# Nanobody design against a Pedobacter DjlA domain protein

The target is a co-chaperone DjlA N-terminal domain-containing protein from Pedobacter.

Target sequence: MLRRDLITAEIQKLAQVLARIMGLKLEGKLAEADDLLMESLVNNFGITPEELFSSNSSEFEALLTEKEFPAEKLEMLSQFLYSQFDPSVINPRNDSFAEKLYLIYYLLETKHHIINMTNLDRQKLVDQYLNT

Starting nanobody, numbered sequentially along the chain: QVQLVESGGGLVQAGGSLRLSCAASGFTFSRNIMHWYRQAPGKEREWVAAINASGSSTHYADSVKGRFTISRDNAKNTVYLQMNSLKPEDTAVYYCNVGVRVGEYSREHYWGQGTQVTVSS

This is the structural model for those sequences.
Amino acid sequence: MLRRDLITAEIQKLAQVLARIMGLKLEGKLAEADDLLMESLVNNFGITPEELFSSNSSEFEALLTEKEFPAEKLEMLSQFLYSQFDPSVINPRNDSFAEKLYLIYYLLETKHHIINMTNLDRQKLVDQYLNT
Amino acid sequence: QVQLVESGGGLVQAGGSLRLSCAASGFTFSRNIMHWYRQAPGKEREWVAAINASGSSTHYADSVKGRFTISRDNAKNTVYLQMNSLKPEDTAVYYCNVGVRVGEYSREHYWGQGTQVTVSS
């Protein structure tokens, strides 16, 4: 009861931050959207830019395992990272987003048993970017 | 064993051209994005260009756009960087890079030894 209320409140807060990021993108304020994303990753998920961009998949998986995010928070993380992923652009930053997103969708499916069409479609786009 | 071997570097006058090659082995070359990076003395390594697996899509850093062309030959497992209108600020060690799938959901990044490009004024 109380723990579920705290998780719901945290997810609602994260959803408001995500909406703000998406609003900045809609206004063409891409640098500000990126700054807000990076700030939120540190403050709300405990993930630094170095951990996001310089880690390999095994290191990032170990990080996520240590964090022990509830399924809803891990799914929100995927939405934050996807907000800055552009499958039409190839560069090292976009590679890192794609690699981390693929891992997160894998964990959501295999460890949390979350399967939905949005995640399946996004994982397909990420896989196509990385391989096919 | 993933290996990337760059070649084609050298000394060239400003305004000149060079073509770099990166011979790849130990992974499925035709299924992977390839990158070029460079590192000038005393500076951080910077990204230069990328090419998708098929070679149908290419991307460049603003500093080289219009002067450099990345290409690949999947039959020869080789990626190229054609560098035209070279400037002294292009002086650097040039590296190729690839992120190779090493598990169902994981990738590791590999680098070559680099090739020196020196552009004299």

All structures and binding outcomes here are computed predictions, not laboratory measurements.

## Step 1: R107F

Problem: The binder's Arg107, in CDR3, packs against target Glu99 and Leu130 and hydrogen-bonds to Ser57, Leu130 and Asn131. How does phenylalanine compare?

Solution: R107F is predicted to boost binding and becomes the parent sequence for the next replacement. Phe107 gives up the bonds to Leu130 and Asn131 but adds packing against target Tyr102, to which binder Arg101 now hydrogen-bonds. A ring probably suits the surface formed by Tyr102 and Leu130 better than a charged group.

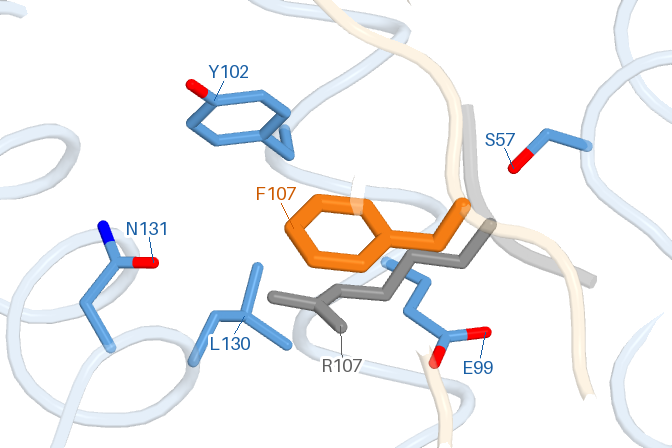
R107F, with the old side chain gray, the new one orange, and target residues including Glu99, Tyr102 and Leu130 blue. Each close-up shows one of several predicted models, with close polar atoms joined by dashes; the text goes by what most predictions agree on, which may be fewer bonds.

## Step 2: S54T

Problem: Ser54, in the binder's CDR2, only grazes target Thr132. What does threonine's extra methyl group do?

Solution: Predicted affinity is essentially unchanged, and the parent sequence stays. Thr54 makes no lasting target contact, which suggests a peripheral position.

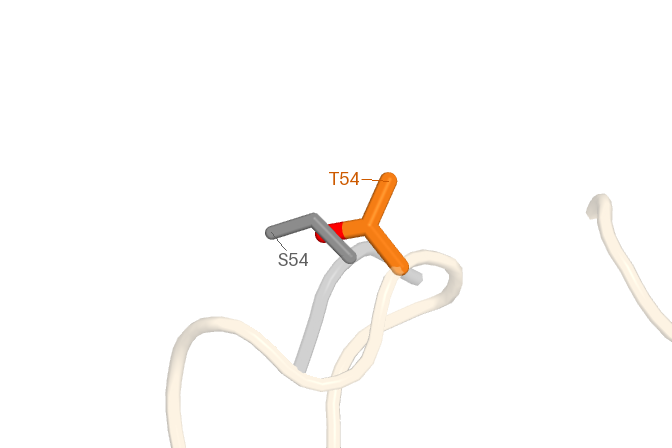
S54T, with no target residue near enough to be drawn.

## Step 3: Y105I

Problem: The binder's Tyr105, in CDR3, rests against target Tyr102 and Tyr106. What happens with isoleucine?

Solution: The variant performs about the same in silico and is not kept. Ile105 packs against target Leu103 and Tyr106, while binder Glu108 gains a hydrogen bond to target Ser58. One set of nonpolar contacts apparently substitutes for another.

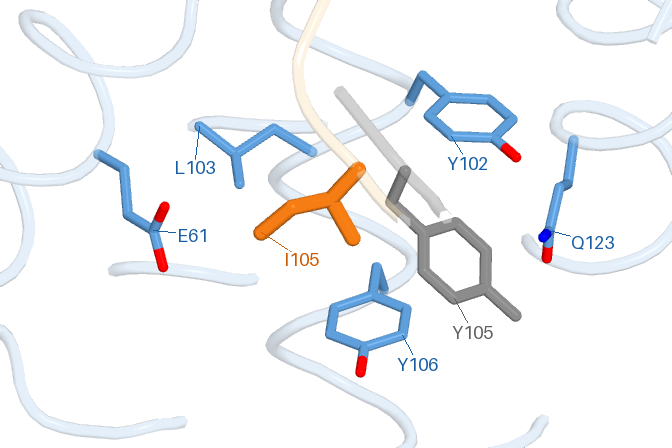
Y105I beside target Tyr102, Leu103 and Tyr106.

## Step 4: A50Y

Problem: Ala50, in the binder's CDR2, sits against target Ile90. How does a much larger tyrosine fare?

Solution: A50Y is predicted to weaken binding sharply and is discarded. No reliable binding arrangement emerges, probably because the ring cannot fit where a methyl group meets Ile90.

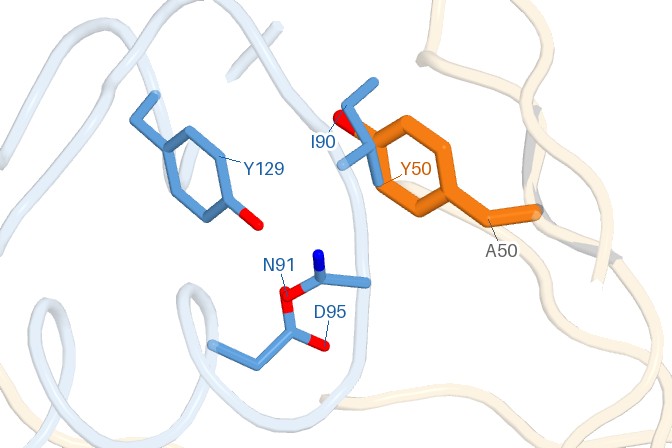
A50Y overlaid on the parent pose, near target Ile90, Asn91 and Tyr129.

## Step 5: H59L

Problem: The binder's His59, in CDR2, lies against target loop residues Val89 and Ile90. What follows from leucine here?

Solution: Predicted affinity decreases steeply, so His59 stays. The variant cannot be placed on the target with confidence. Leucine matches these neighbors in hydrophobicity, but its branched shape may fit the loop less well than a flat ring.

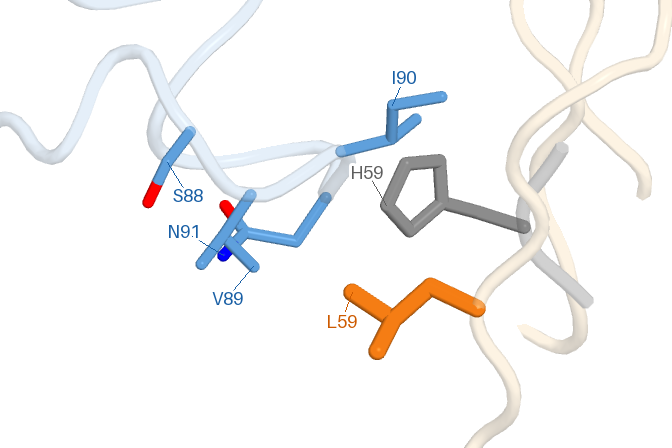
H59L beside target Ser88, Val89 and Ile90.

## Step 6: S54G/Y105R

Problem: Binder Ser54 brushes target Thr132, and binder Tyr105 contacts target Tyr102 and Tyr106. What do glycine and arginine, respectively, bring?

Solution: The pair outperforms the parent sequence in silico, and both replacements are carried forward. Gly54 has no persistent contact. Arg105 lies along target Glu61, Leu103 and Tyr106 and forms a salt bridge with Glu61. Combining packing with charge pairing is the likely benefit, although this step cannot separate the two replacements.

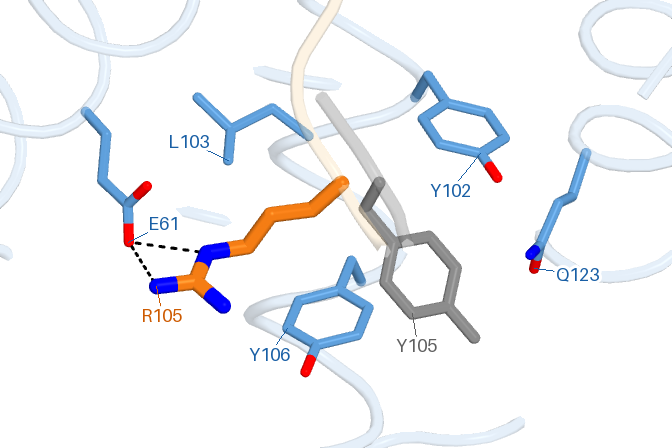
Y105R among target Glu61, Leu103 and Tyr106.

## Step 7: H35N

Problem: The binder's His35, in CDR1, packs against target Asn91 and hydrogen-bonds to Asp95. How does asparagine, also polar, compare?

Solution: This is expected to be a far weaker binder and is dropped. Its position on the target is uncertain. The shorter side chain may be unable to reach Asp95 while filling the space beside Asn91.

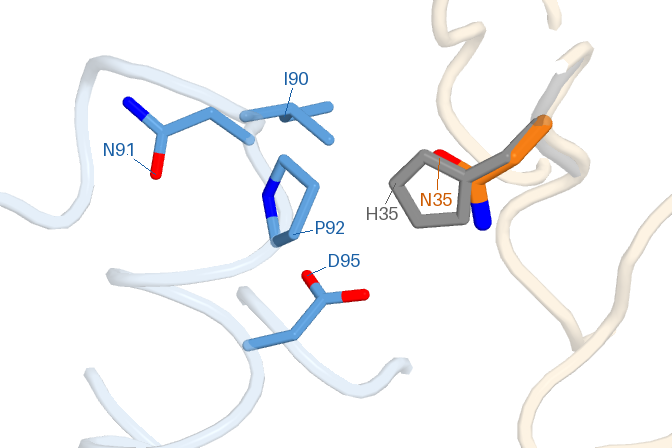
H35N overlaid on the parent pose, near target Asn91 and Asp95.

## Step 8: G99D

Problem: Gly99, in the binder's CDR3, has no regular contact with the target. What is the effect of aspartate?

Solution: G99D is predicted to diminish binding greatly, so glycine remains. No dependable complex is obtained. The new carboxylate would sit near target Asp95 and Glu99, making repulsion plausible, though crowding or an altered loop shape could also contribute.

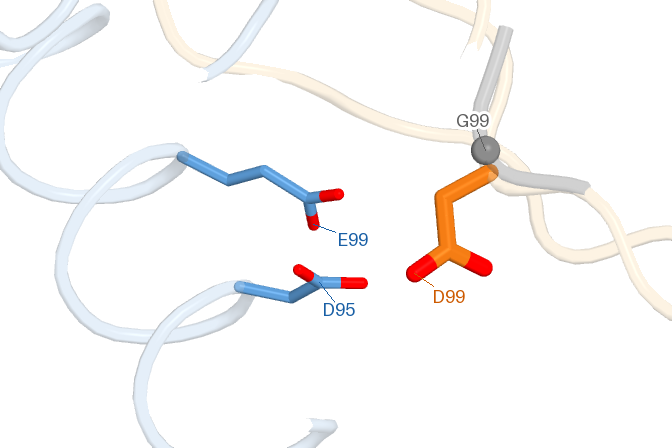
G99D overlaid on the parent pose, near target Asp95 and Glu99.

## Step 9: E104D

Problem: The binder's Glu104, in CDR3, packs against and hydrogen-bonds to target Tyr106. What happens when it is shortened to aspartate?

Solution: Predicted binding holds about level, and the parent sequence is retained. Asp104 keeps the packing without the hydrogen bond, so that bond probably contributes little.

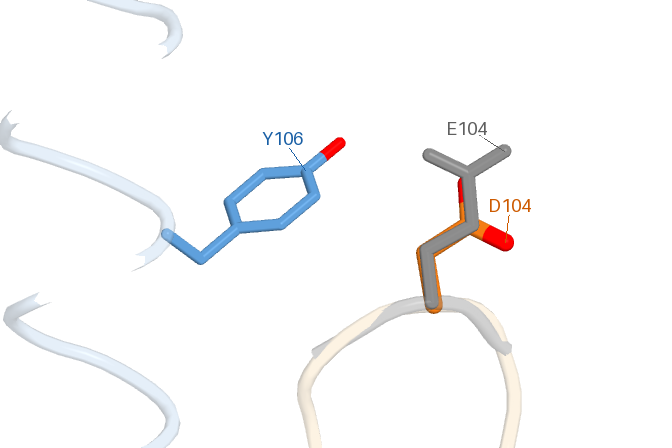
E104D beside target Tyr106.

## Step 10: M34I/F107R

Problem: Binder Met34, in CDR1, makes no stable target contact, while binder Phe107 now touches target Ser57, Glu99, Tyr102, Leu130 and Thr132. How do isoleucine at 34 and arginine at 107 fare together?

Solution: The pair underperforms badly in silico and is set aside. Ile34 also stays off the target, and Arg107 lacks the packing against Tyr102 and Thr132. Elsewhere, binder Ala53 gains contact with target Thr132, but binder Arg31 and His35 lose their contacts with target Asn131 and Asn91, respectively. Step 1 points to the missing ring, although Ile34 may share responsibility.

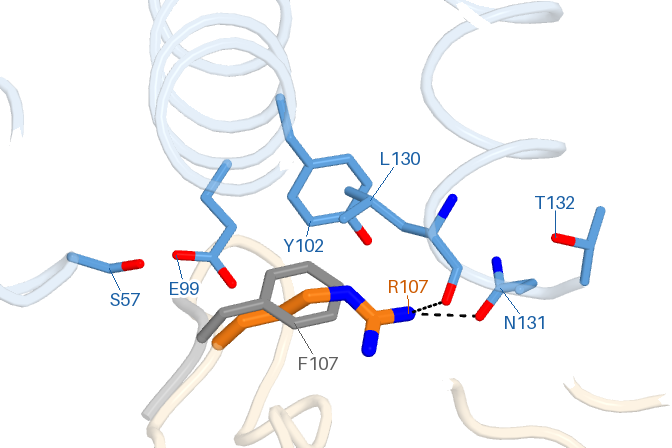
F107R among target Tyr102, Leu130 and Thr132.

## Step 11: I33L/A50T

Problem: The binder's Ile33, in CDR1, touches target Ile90 and Tyr129, and binder Ala50 also meets Ile90. What do leucine at 33 and threonine at 50 do?

Solution: Predicted affinity decreases markedly, and neither replacement is kept. The variant finds no convincing placement. Both changes reshape the surface against Ile90, suggesting a tight fit, but either could be the cause.

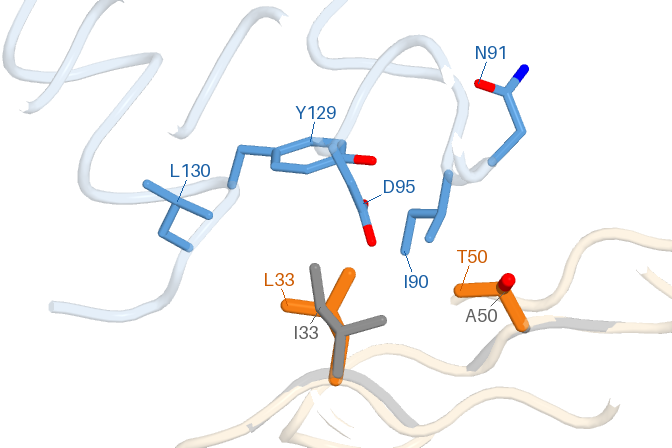
I33L/A50T overlaid on the parent pose, near target Ile90 and Tyr129.

## Step 12: R105I

Problem: Binder Arg105 packs against target Glu61, Leu103 and Tyr106 and pairs its charge with Glu61. How does isoleucine compare with this parent sequence?

Solution: R105I is expected to be a weaker binder, so arginine stays. Ile105 keeps Leu103 and Tyr106 but loses Glu61, and binder Glu104 no longer packs against target Tyr106. With Gly54 held constant, this supports the salt bridge as a source of the predicted gain in step 6.

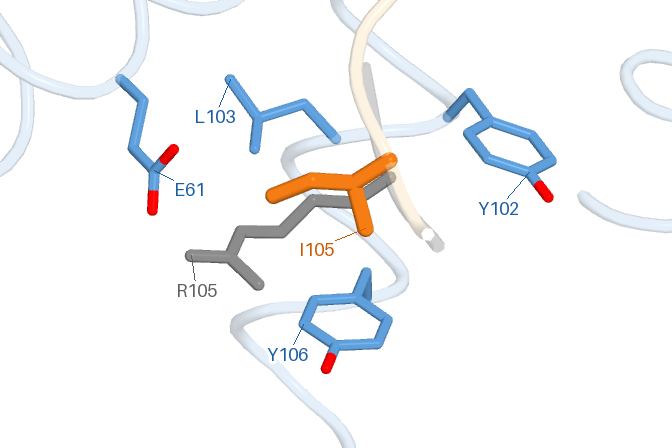
R105I beside target Glu61, Leu103 and Tyr106.

## Step 13: F107R/E108K

Problem: In CDR3, binder Phe107 covers the target patch around Tyr102 and Leu130, and binder Glu108 touches and hydrogen-bonds to target Asn56. What results from arginine and lysine, respectively?

Solution: Together they are predicted to weaken binding severely and are rejected. No trustworthy arrangement of the complex appears. Losing the ring probably hurts again, and the separate effect of reversing the charge at 108 is unknown.

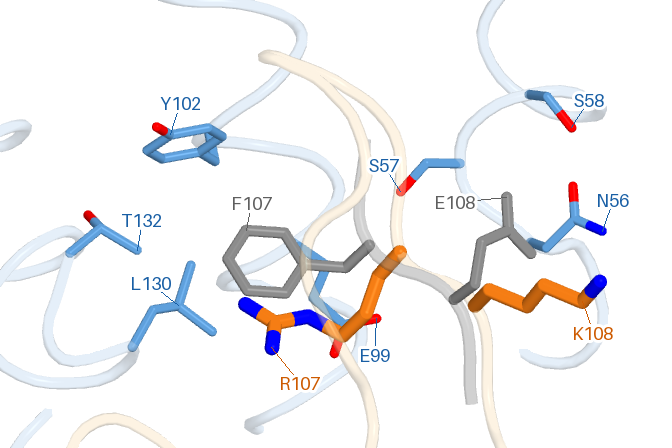
F107R/E108K overlaid on the parent pose, near target Asn56, Tyr102 and Leu130.

## Step 14: R31L/H59F

Problem: The backbone of binder Arg31, in CDR1, hydrogen-bonds to target Asn131. Binder His59 lies against target Val89 and Ile90 and now bonds to the Ser88 backbone. How do leucine at 31 and phenylalanine at 59 perform?

Solution: Predicted affinity hardly moves, and the parent sequence stands. Leu31 only skims target Leu130 and Asn131, while Phe59 keeps the packing without the hydrogen bond. Alongside step 5, this suggests that a ring matters more at 59 than polarity, though the two replacements could offset each other.

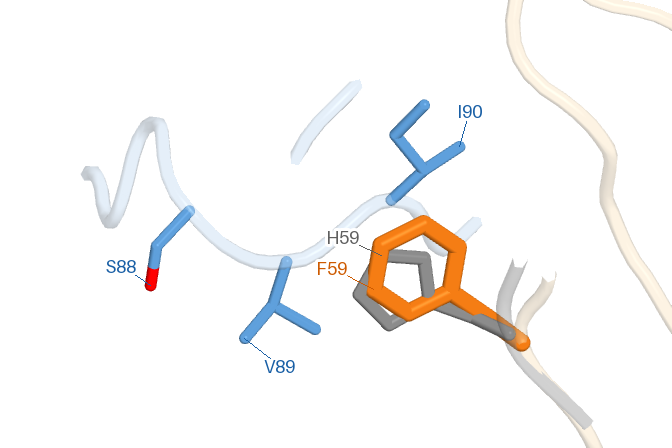
H59F beside target Ser88, Val89 and Ile90.

## Step 15: I33Y

Problem: Binder Ile33 nestles against target Ile90 and Tyr129. What does tyrosine do there?

Solution: I33Y is predicted to diminish binding substantially and is not adopted. Tyr33 keeps both partners, also reaches target Asp95, Leu130 and Thr132, and hydrogen-bonds to Asp95, while binder Arg31 loses its bond to target Asn131. These added contacts do not explain the decline, but the bulky ring may strain the surrounding fit.

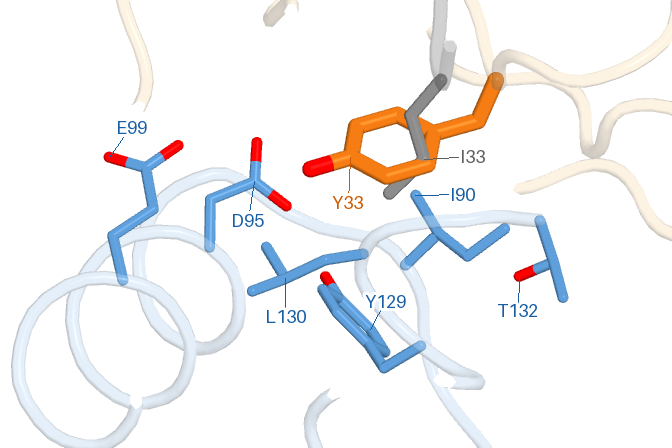
I33Y among target Ile90, Asp95, Tyr129 and Leu130.

## Step 16: S106L

Problem: The binder's Ser106, in CDR3, makes only glancing contact with target Ser57 and Ser58. What changes with leucine?

Solution: S106L is predicted to strengthen binding and is kept. Leu106 packs against target Ser57, Ser58 and Glu61, probably covering helical surface that serine is too short to reach.

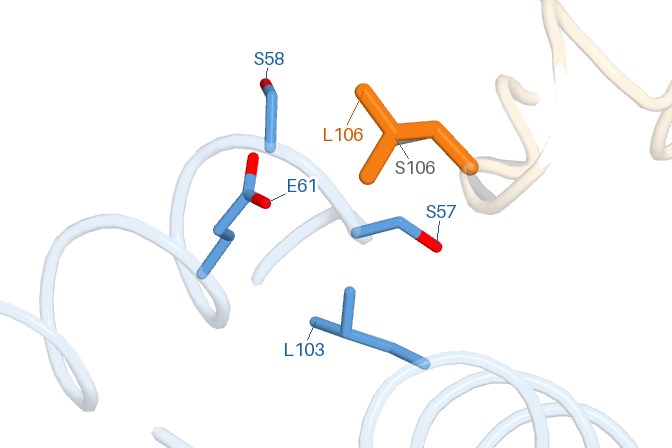
S106L beside target Ser57, Ser58 and Glu61.

## The resulting design

The best design carries S54G/Y105R/S106L/R107F. It has a confidently modelled interface and is expected to be a much stronger binder than the starting nanobody.

Final sequence: QVQLVESGGGLVQAGGSLRLSCAASGFTFSRNIMHWYRQAPGKEREWVAAINAGGSSTHYADSVKGRFTISRDNAKNTVYLQMNSLKPEDTAVYYCNVGVRVGERLFEHYWGQGTQVTVSS

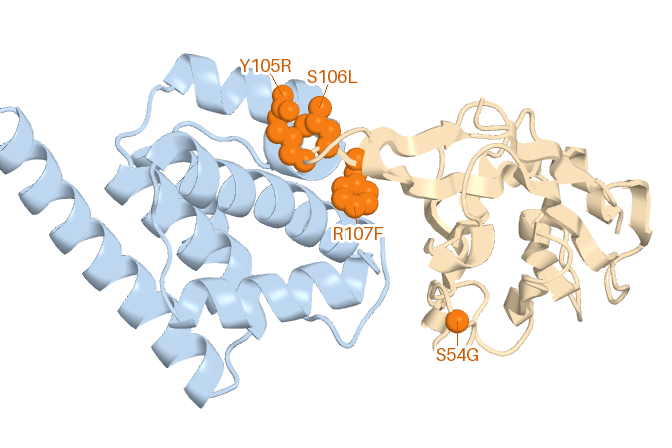
The final complex, with the target pale blue, the binder pale orange, and side chains that differ from the start as orange spheres.

## What this target wants from a binder

Against the target's helices, the predictions favor three adjacent CDR3 side chains: a long, positive arginine at 105 for target Glu61, a leucine at 106 along Ser57 and Ser58, and an aromatic ring at 107 against Tyr102 and Leu130.

Around target Ile90, Asn91 and Asp95, they favor preserving the binder's existing fit: compact, nonpolar Ile33, hydrogen-bonding His35, small Ala50 and a flat ring at 59. Binder positions 54 and 104 appear to tolerate conservative changes.

The predictions argue against bulky rings at binder positions 33 and 50, asparagine at 35, leucine at 59, arginine at 107, and aspartate at 99 near the target's acidic residues.